The target is an addiction module antidote protein of the HigA family from an Acidobacteriota bacterium, possibly a single domain of it. The binder is a nanobody, numbered sequentially along its chain rather than by an antibody convention.

Target sequence: MARLKPIHPGEILREEFMVPLHLNANKLALALHVPAPSIYEIVKEERGISAEMALRLGYVFGTTPDFWLNLQSEFDLRVVRNQKEAKVKNQVRPLEVHG

Starting nanobody: EVQLQASGGGLVQAGGSLRLSCAASRSIFDLNLVGWYRQAPGKQRELVASISNLGKPLYPDSVKGRFAISRDNAENTVYLQMNSLKPEDTAVYYCNTLDFFGRKFWGQGTQVTVSS

The site on the target combines hydrophobic helix residues, including Phe17, Leu21, Phe61 and Phe67, with a loop from Gly62 to Thr64 and the acidic Glu16 and Glu74. All structures and binding effects here are computed, not measured, and may be mistaken. Each trial mutates the best design so far, called the incumbent, and is compared with it.

## Trial 1: Ser52 and Phe100

The binder receives glycine in place of Ser52 and tyrosine in place of Phe100. The serine hydrogen-bonds to the backbone of target Gly62 and packs against Thr63; the phenylalanine lies against target Phe67 and Asn70, with a backbone hydrogen bond to Leu71.

Predicted affinity is essentially unchanged, and the incumbent stays. Gly52 only grazes the loop and Tyr100 keeps just the Asn70 contact, so the lost interactions may be dispensable or offset elsewhere.

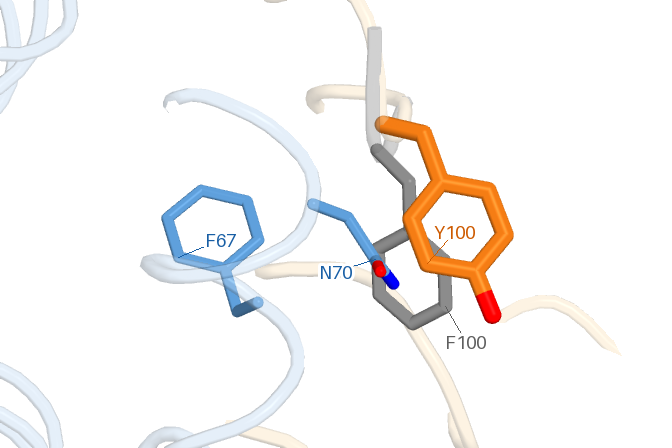
Tyrosine (orange) replaces binder Phe100 (gray) near target Phe67 and Asn70 (blue). These views use one predicted model apiece and draw its polar contacts as dashes; the discussion ignores those that don't recur across predictions.

## Trial 2: Leu98

In CDR3, tyrosine is tried in place of Leu98, which packs against target Ile12 and Phe67.

Predicted affinity decreases. The variant has no reliable binding pose, perhaps because a rigid, hydroxyl-bearing ring fits this hydrophobic spot poorly.

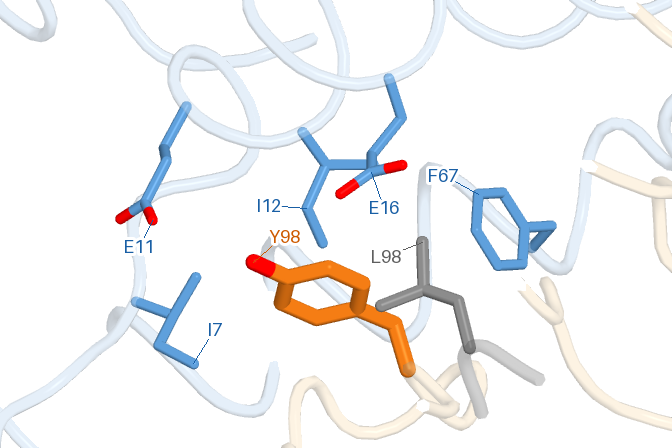
Tyrosine at binder position 98, with target Ile12, Glu16 and Phe67.

## Trial 3: Asn32 and Leu54

This variant has leucine in place of Asn32, which grazes target Phe67, and threonine in place of Leu54, which rests on the target's 62–64 loop.

The pair is predicted to weaken binding, and its placement is uncertain. Threonine may cover the loop less well, or leucine may crowd position 32.

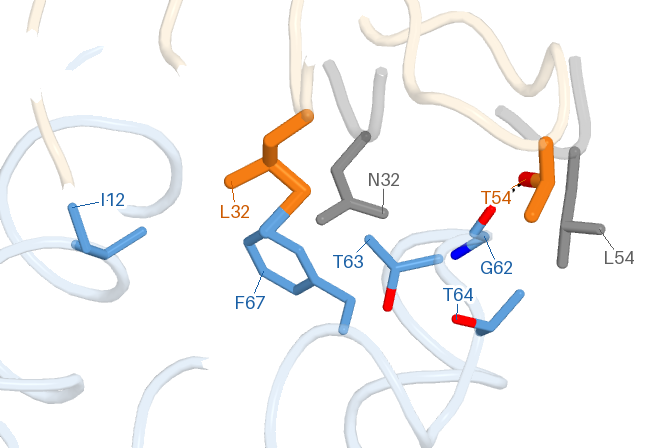
Binder Leu32 and Thr54, with target Gly62, Thr63, Thr64 and Phe67.

## Trial 4: Leu54 and Tyr59

Tyrosine goes in place of Leu54, on that same loop, and isoleucine in place of Tyr59, which hardly reaches target Leu21.

Predicted affinity is lower, with no dependable pose. Both variants lacking Leu54 have fared poorly, suggesting that leucine suits the loop, though each carries a second mutation.

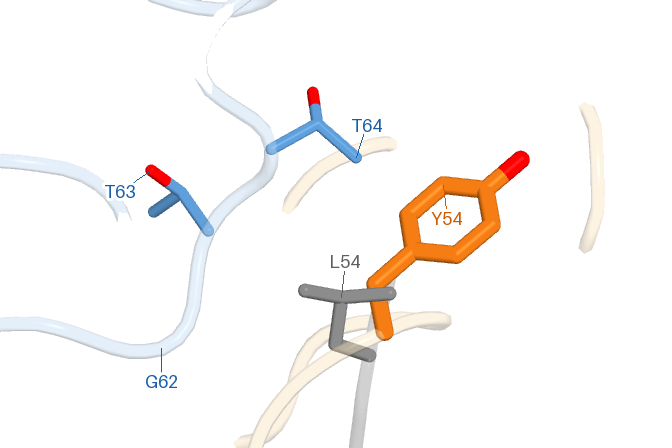
Tyrosine at binder position 54, beside target Gly62, Thr63 and Thr64.

## Trial 5: Asn32

The single mutation is valine in place of Asn32, the CDR1 residue that skims target Phe67.

Predicted affinity increases greatly, and this design becomes the incumbent. Val32 packs against target Thr63 and Phe67, probably because a compact nonpolar side chain suits that surface better than an amide. The interface also shifts: binder Leu54 gains a backbone hydrogen bond to target Gly62 and binder Leu47 reaches target Leu21, while hydrogen bonds to target Glu16 and Val60 disappear.

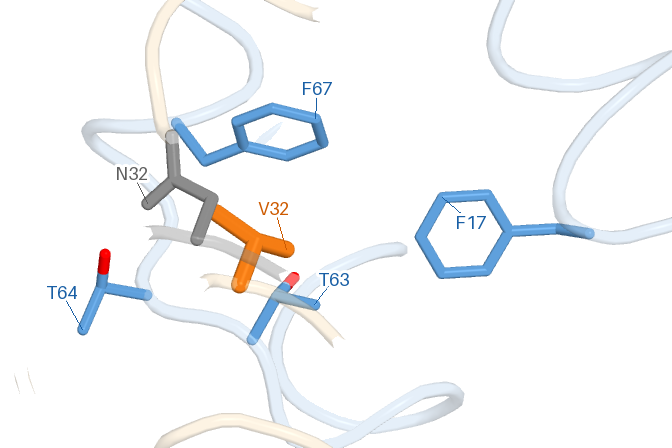
Valine at binder position 32, with target Phe17, Thr63, Thr64 and Phe67.

## Trial 6: Lys56 and Phe101

The binder takes proline in place of Lys56, which lies along target Val60, Phe61 and Gly62, and leucine in place of Phe101, which brushes target Leu71.

Together they are predicted to impair binding severely. Leu101 remains peripheral, whereas Pro56 makes no lasting contact and binder Leu54 loses target Thr63. Proline may both remove lysine's long packing surface and distort CDR2.

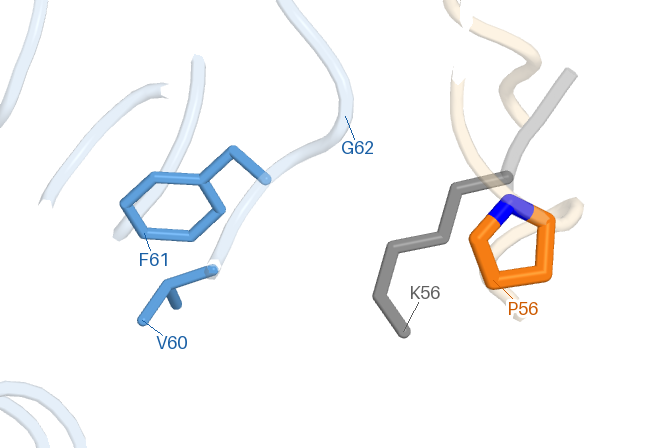
Proline at binder position 56, near target Val60, Phe61 and Gly62.

## Trial 7: Val32

Next comes proline in place of Val32, which contacts target Thr63 and Phe67.

Predicted affinity decreases. Pro32 keeps Phe67 but loses Thr63, suggesting that valine's advantage depends on shape as well as nonpolar character.

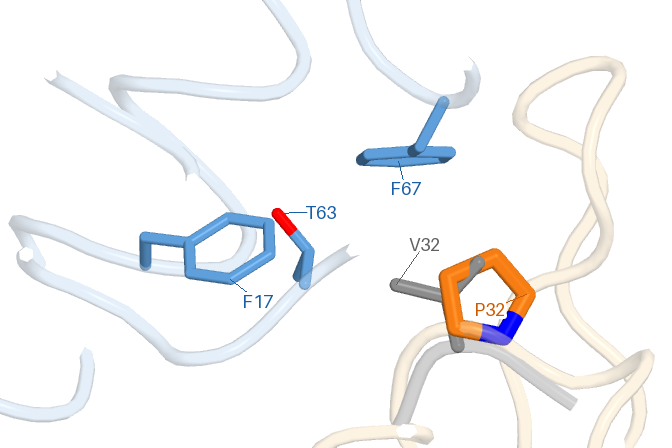
Proline at binder position 32, with target Phe17, Thr63 and Phe67.

## Trial 8: Leu58 and Leu98

The mutations are tyrosine in place of Leu58, which packs against target Leu21 and Phe61, and tryptophan in place of Leu98, now against target Glu16 and Phe17.

Predicted affinity is far lower, and no convincing complex emerges. Either ring could be too bulky; crowding at position 98 would agree with trial 2.

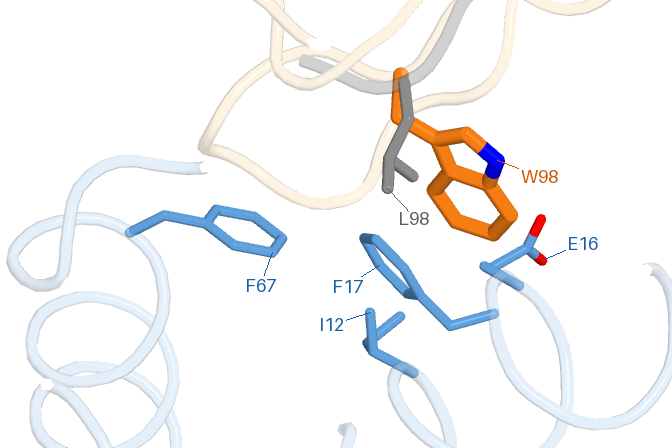
Binder Trp98, overlaid on the incumbent's pose, with target Ile12, Glu16, Phe17 and Phe67.

## Trial 9: Leu58

Here the binder has valine in place of Leu58, which spans target Leu21 and Phe61.

The mutation is predicted to weaken binding. Val58 retains Leu21 but misses Phe61, and binder Leu47 loses its own contact with Leu21. Valine appears too short to complete this hydrophobic cluster.

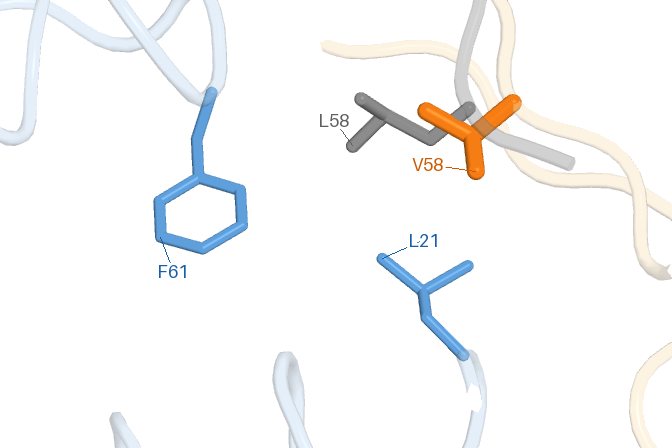
Valine at binder position 58, with target Leu21 and Phe61.

## Trial 10: Leu33 and Phe100

Glycine is put in place of Leu33, which packs against target Phe17, and lysine in place of Phe100, which rests on target Phe67.

Predicted affinity decreases sharply. Gly33 has no persistent contact, and Lys100 only skims target Phe67 and Leu71. Uncovering Phe17 is a plausible cost, but lysine may contribute.

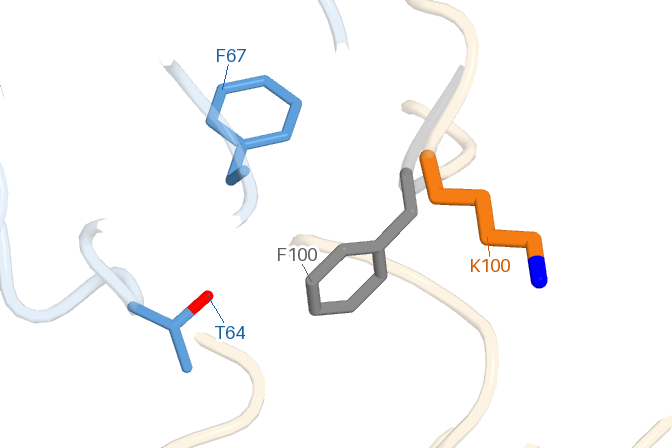
Lysine at binder position 100, near target Thr64 and Phe67.

## Trial 11: Phe100

The sole change is glutamine in place of Phe100, a neighbor of target Phe67.

Predicted affinity holds about level, so the incumbent remains. Gln100 makes only marginal contact with target Phe67 and Leu71. The ring's packing seems to add little, which casts more suspicion on Gly33 in trial 10.

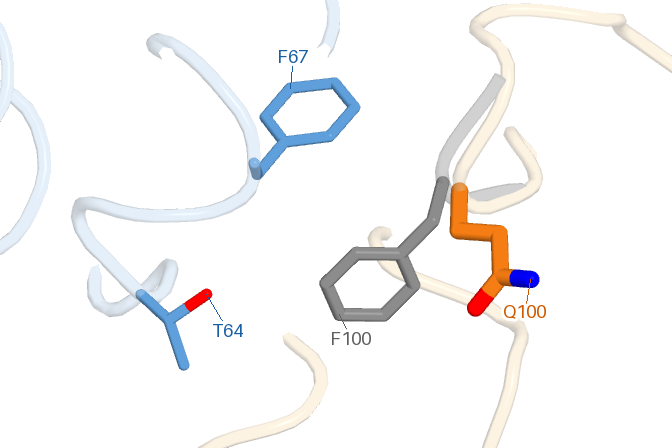
Glutamine at binder position 100, near target Thr64 and Phe67.

## Trial 12: Leu58 and Phe100

This trial combines valine in place of Leu58, against target Leu21 and Phe61, with tyrosine in place of Phe100, against target Phe67.

Predicted affinity is much lower. Val58 again misses Phe61, while Tyr100 keeps Phe67. The drop exceeds that for valine alone, so tyrosine may add a cost here, though the contacts do not explain it.

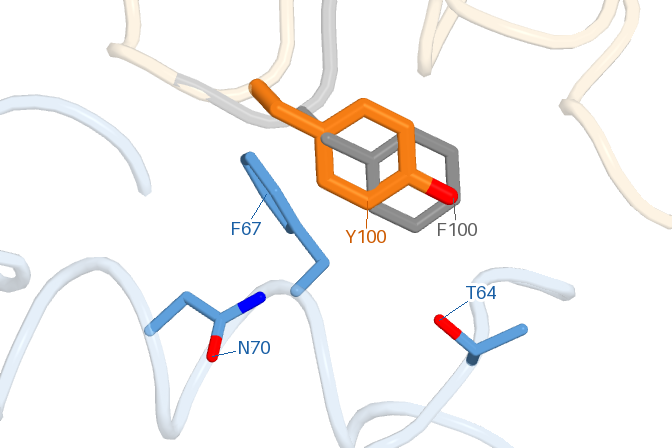
Tyrosine at binder position 100, with target Thr64, Phe67 and Asn70.

## Trial 13: Leu98 and Gly102

CDR3 receives aspartate in place of Leu98, which contacts target Glu16 and Phe17, and tryptophan in place of Gly102, which grazes target Ile12, Phe67 and Leu71.

The combination is predicted to impair binding greatly, leaving no trustworthy pose. Aspartate could be repelled by Glu16, and tryptophan may lack room where glycine sat.

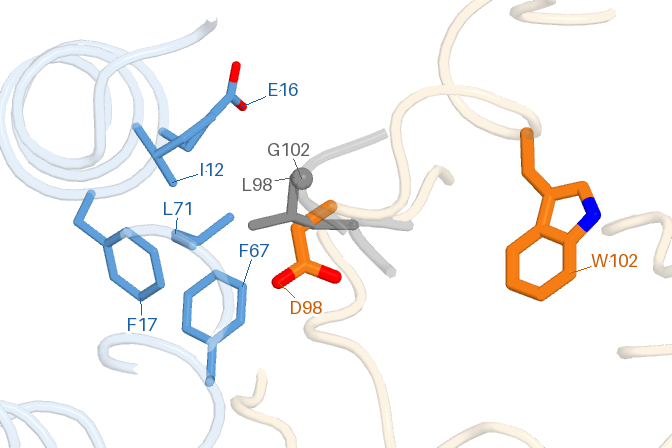
Binder Asp98 and Trp102, overlaid on the incumbent's pose, with target Ile12, Glu16, Phe17, Phe67 and Leu71.

## Trial 14: Leu33 and Asn53

The binder carries serine in place of both Leu33, which covers target Phe17, and Asn53, which lightly contacts the target's 62–64 loop.

Predicted affinity decreases steeply, and the pose is unresolved. As in trial 10, losing hydrophobic cover for Phe17 is a likely cause, though neither trial isolates it.

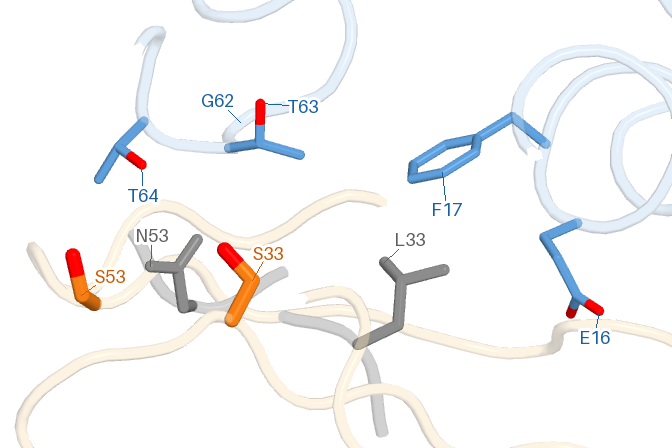
Serines at binder positions 33 and 53, with target Phe17 and Gly62 to Thr64.

## Trial 15: Ser52

Glutamine is tried in place of Ser52, which now hydrogen-bonds to the backbone of target Phe61 and Gly62.

This is predicted to weaken binding greatly, and the model cannot place the binder with certainty. Since glycine was tolerated in trial 1, excess size is a likelier cause than loss of the hydroxyl.

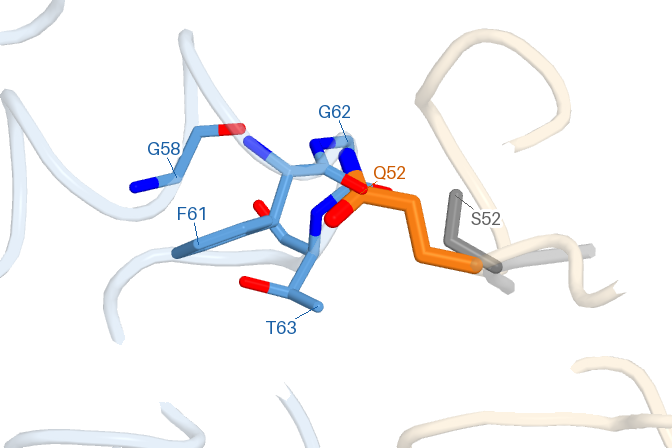
Binder Gln52, overlaid on the incumbent's pose, with target Phe61, Gly62 and Thr63.

## Trial 16: Tyr59 and Phe101

The mutations are histidine in place of Tyr59 and arginine in place of Phe101. The old residues make only glancing contact with target Leu21 and Leu71, respectively.

Predicted affinity is higher, and both mutations pass into the new incumbent. His59 stays peripheral, while Arg101 forms a salt bridge with target Glu74. That charge pairing is a plausible explanation, although neither mutation is tested alone.

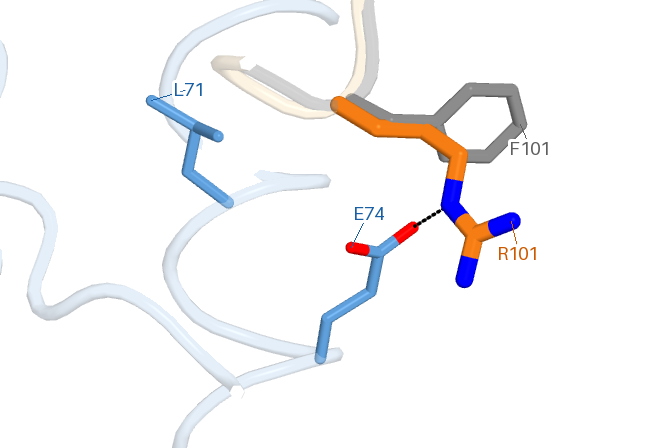
Arginine at binder position 101, with target Leu71 and Glu74.

## Trial 17: Asn53 and Phe100

Aspartate goes in place of Asn53, at the fringe of the target's 62–64 loop, and glutamine in place of Phe100, against target Phe67.

The pair is predicted to improve binding and is carried forward. Asp53 hydrogen-bonds to the backbone of target Thr64, as a carboxylate readily can with an exposed NH, while Gln100 makes little contact. Glutamine alone was neutral in trial 11, so aspartate probably supplies the gain.

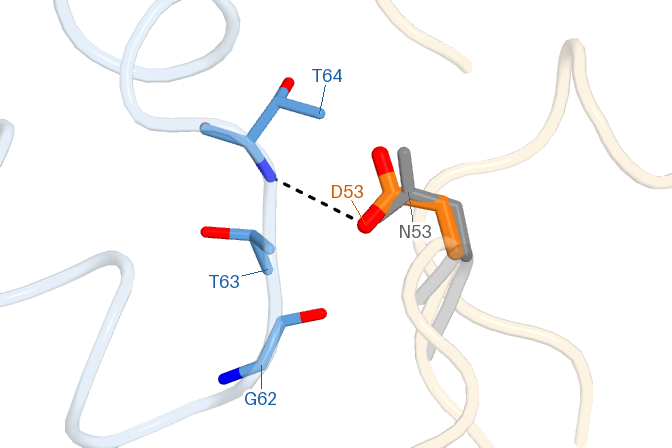
Aspartate at binder position 53, beside target Gly62, Thr63 and Thr64.

## Trial 18: Asp99 and Arg101

The binder receives phenylalanine in place of Asp99, which grazes target Phe67, and glycine in place of Arg101, which pairs with target Glu74 but also lies near the like-charged target Arg78.

Predicted affinity decreases, and the incumbent stands. Phe99 gains no real packing, and Gly101 cannot form the salt bridge. That bridge may outweigh any repulsion from Arg78, though replacing Asp99 could also matter.

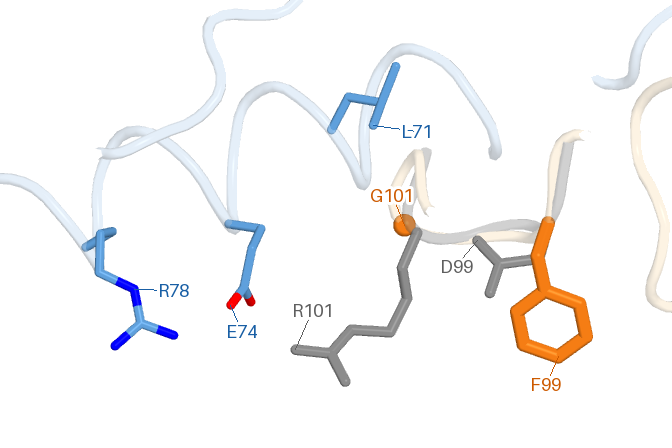
Binder Phe99 and Gly101, with target Leu71, Glu74 and Arg78.

## What the target favors

The best design comes from trial 17 and carries Val32, Asp53, His59, Gln100 and Arg101. Its predicted affinity is far higher than that of the starting nanobody, and its interface is modelled with confidence.

Final nanobody: EVQLQASGGGLVQAGGSLRLSCAASRSIFDLVLVGWYRQAPGKQRELVASISDLGKPLHPDSVKGRFAISRDNAENTVYLQMNSLKPEDTAVYYCNTLDQRGRKFWGQGTQVTVSS

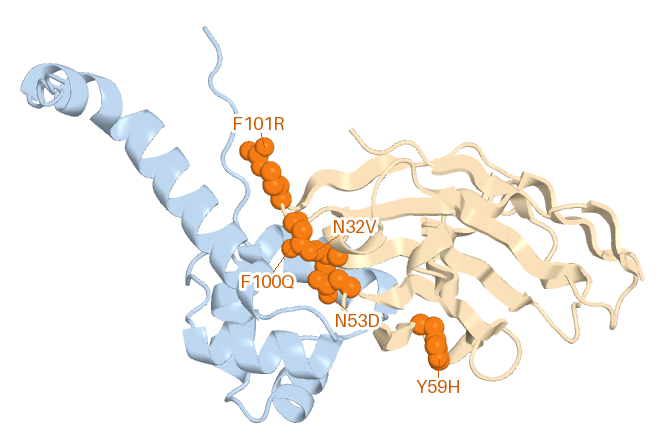
The final complex, with the target pale blue, the binder pale orange and the changed side chains as orange spheres.

The predictions favor well-fitted aliphatic side chains over the target's hydrophobic surface. Binder Val32, against target Thr63 and Phe67, gives the clearest gain. Binder Leu33 and Leu98 cover target Phe17, binder Leu47 meets target Pro20 and Leu21, and binder Leu58 spans target Leu21 and Phe61.

Along the target's Val60 to Thr64 stretch, the predictions favor a small residue at binder position 52, an aspartate at 53 to bond with the backbone, and packing from Leu54 and Lys56. Positive charges at binder positions 101 and 104 complement target Glu74 and Glu16, respectively, while position 100 needs no aromatic ring.

The clearest things to avoid in the binder are bulk at 52, an aromatic ring at 98, proline at 32 and a shorter side chain at 58. Paired mutations also argue, less firmly, against shrinking Leu33, replacing Leu54, putting proline at 56, or introducing aspartate at 98 or tryptophan at 102.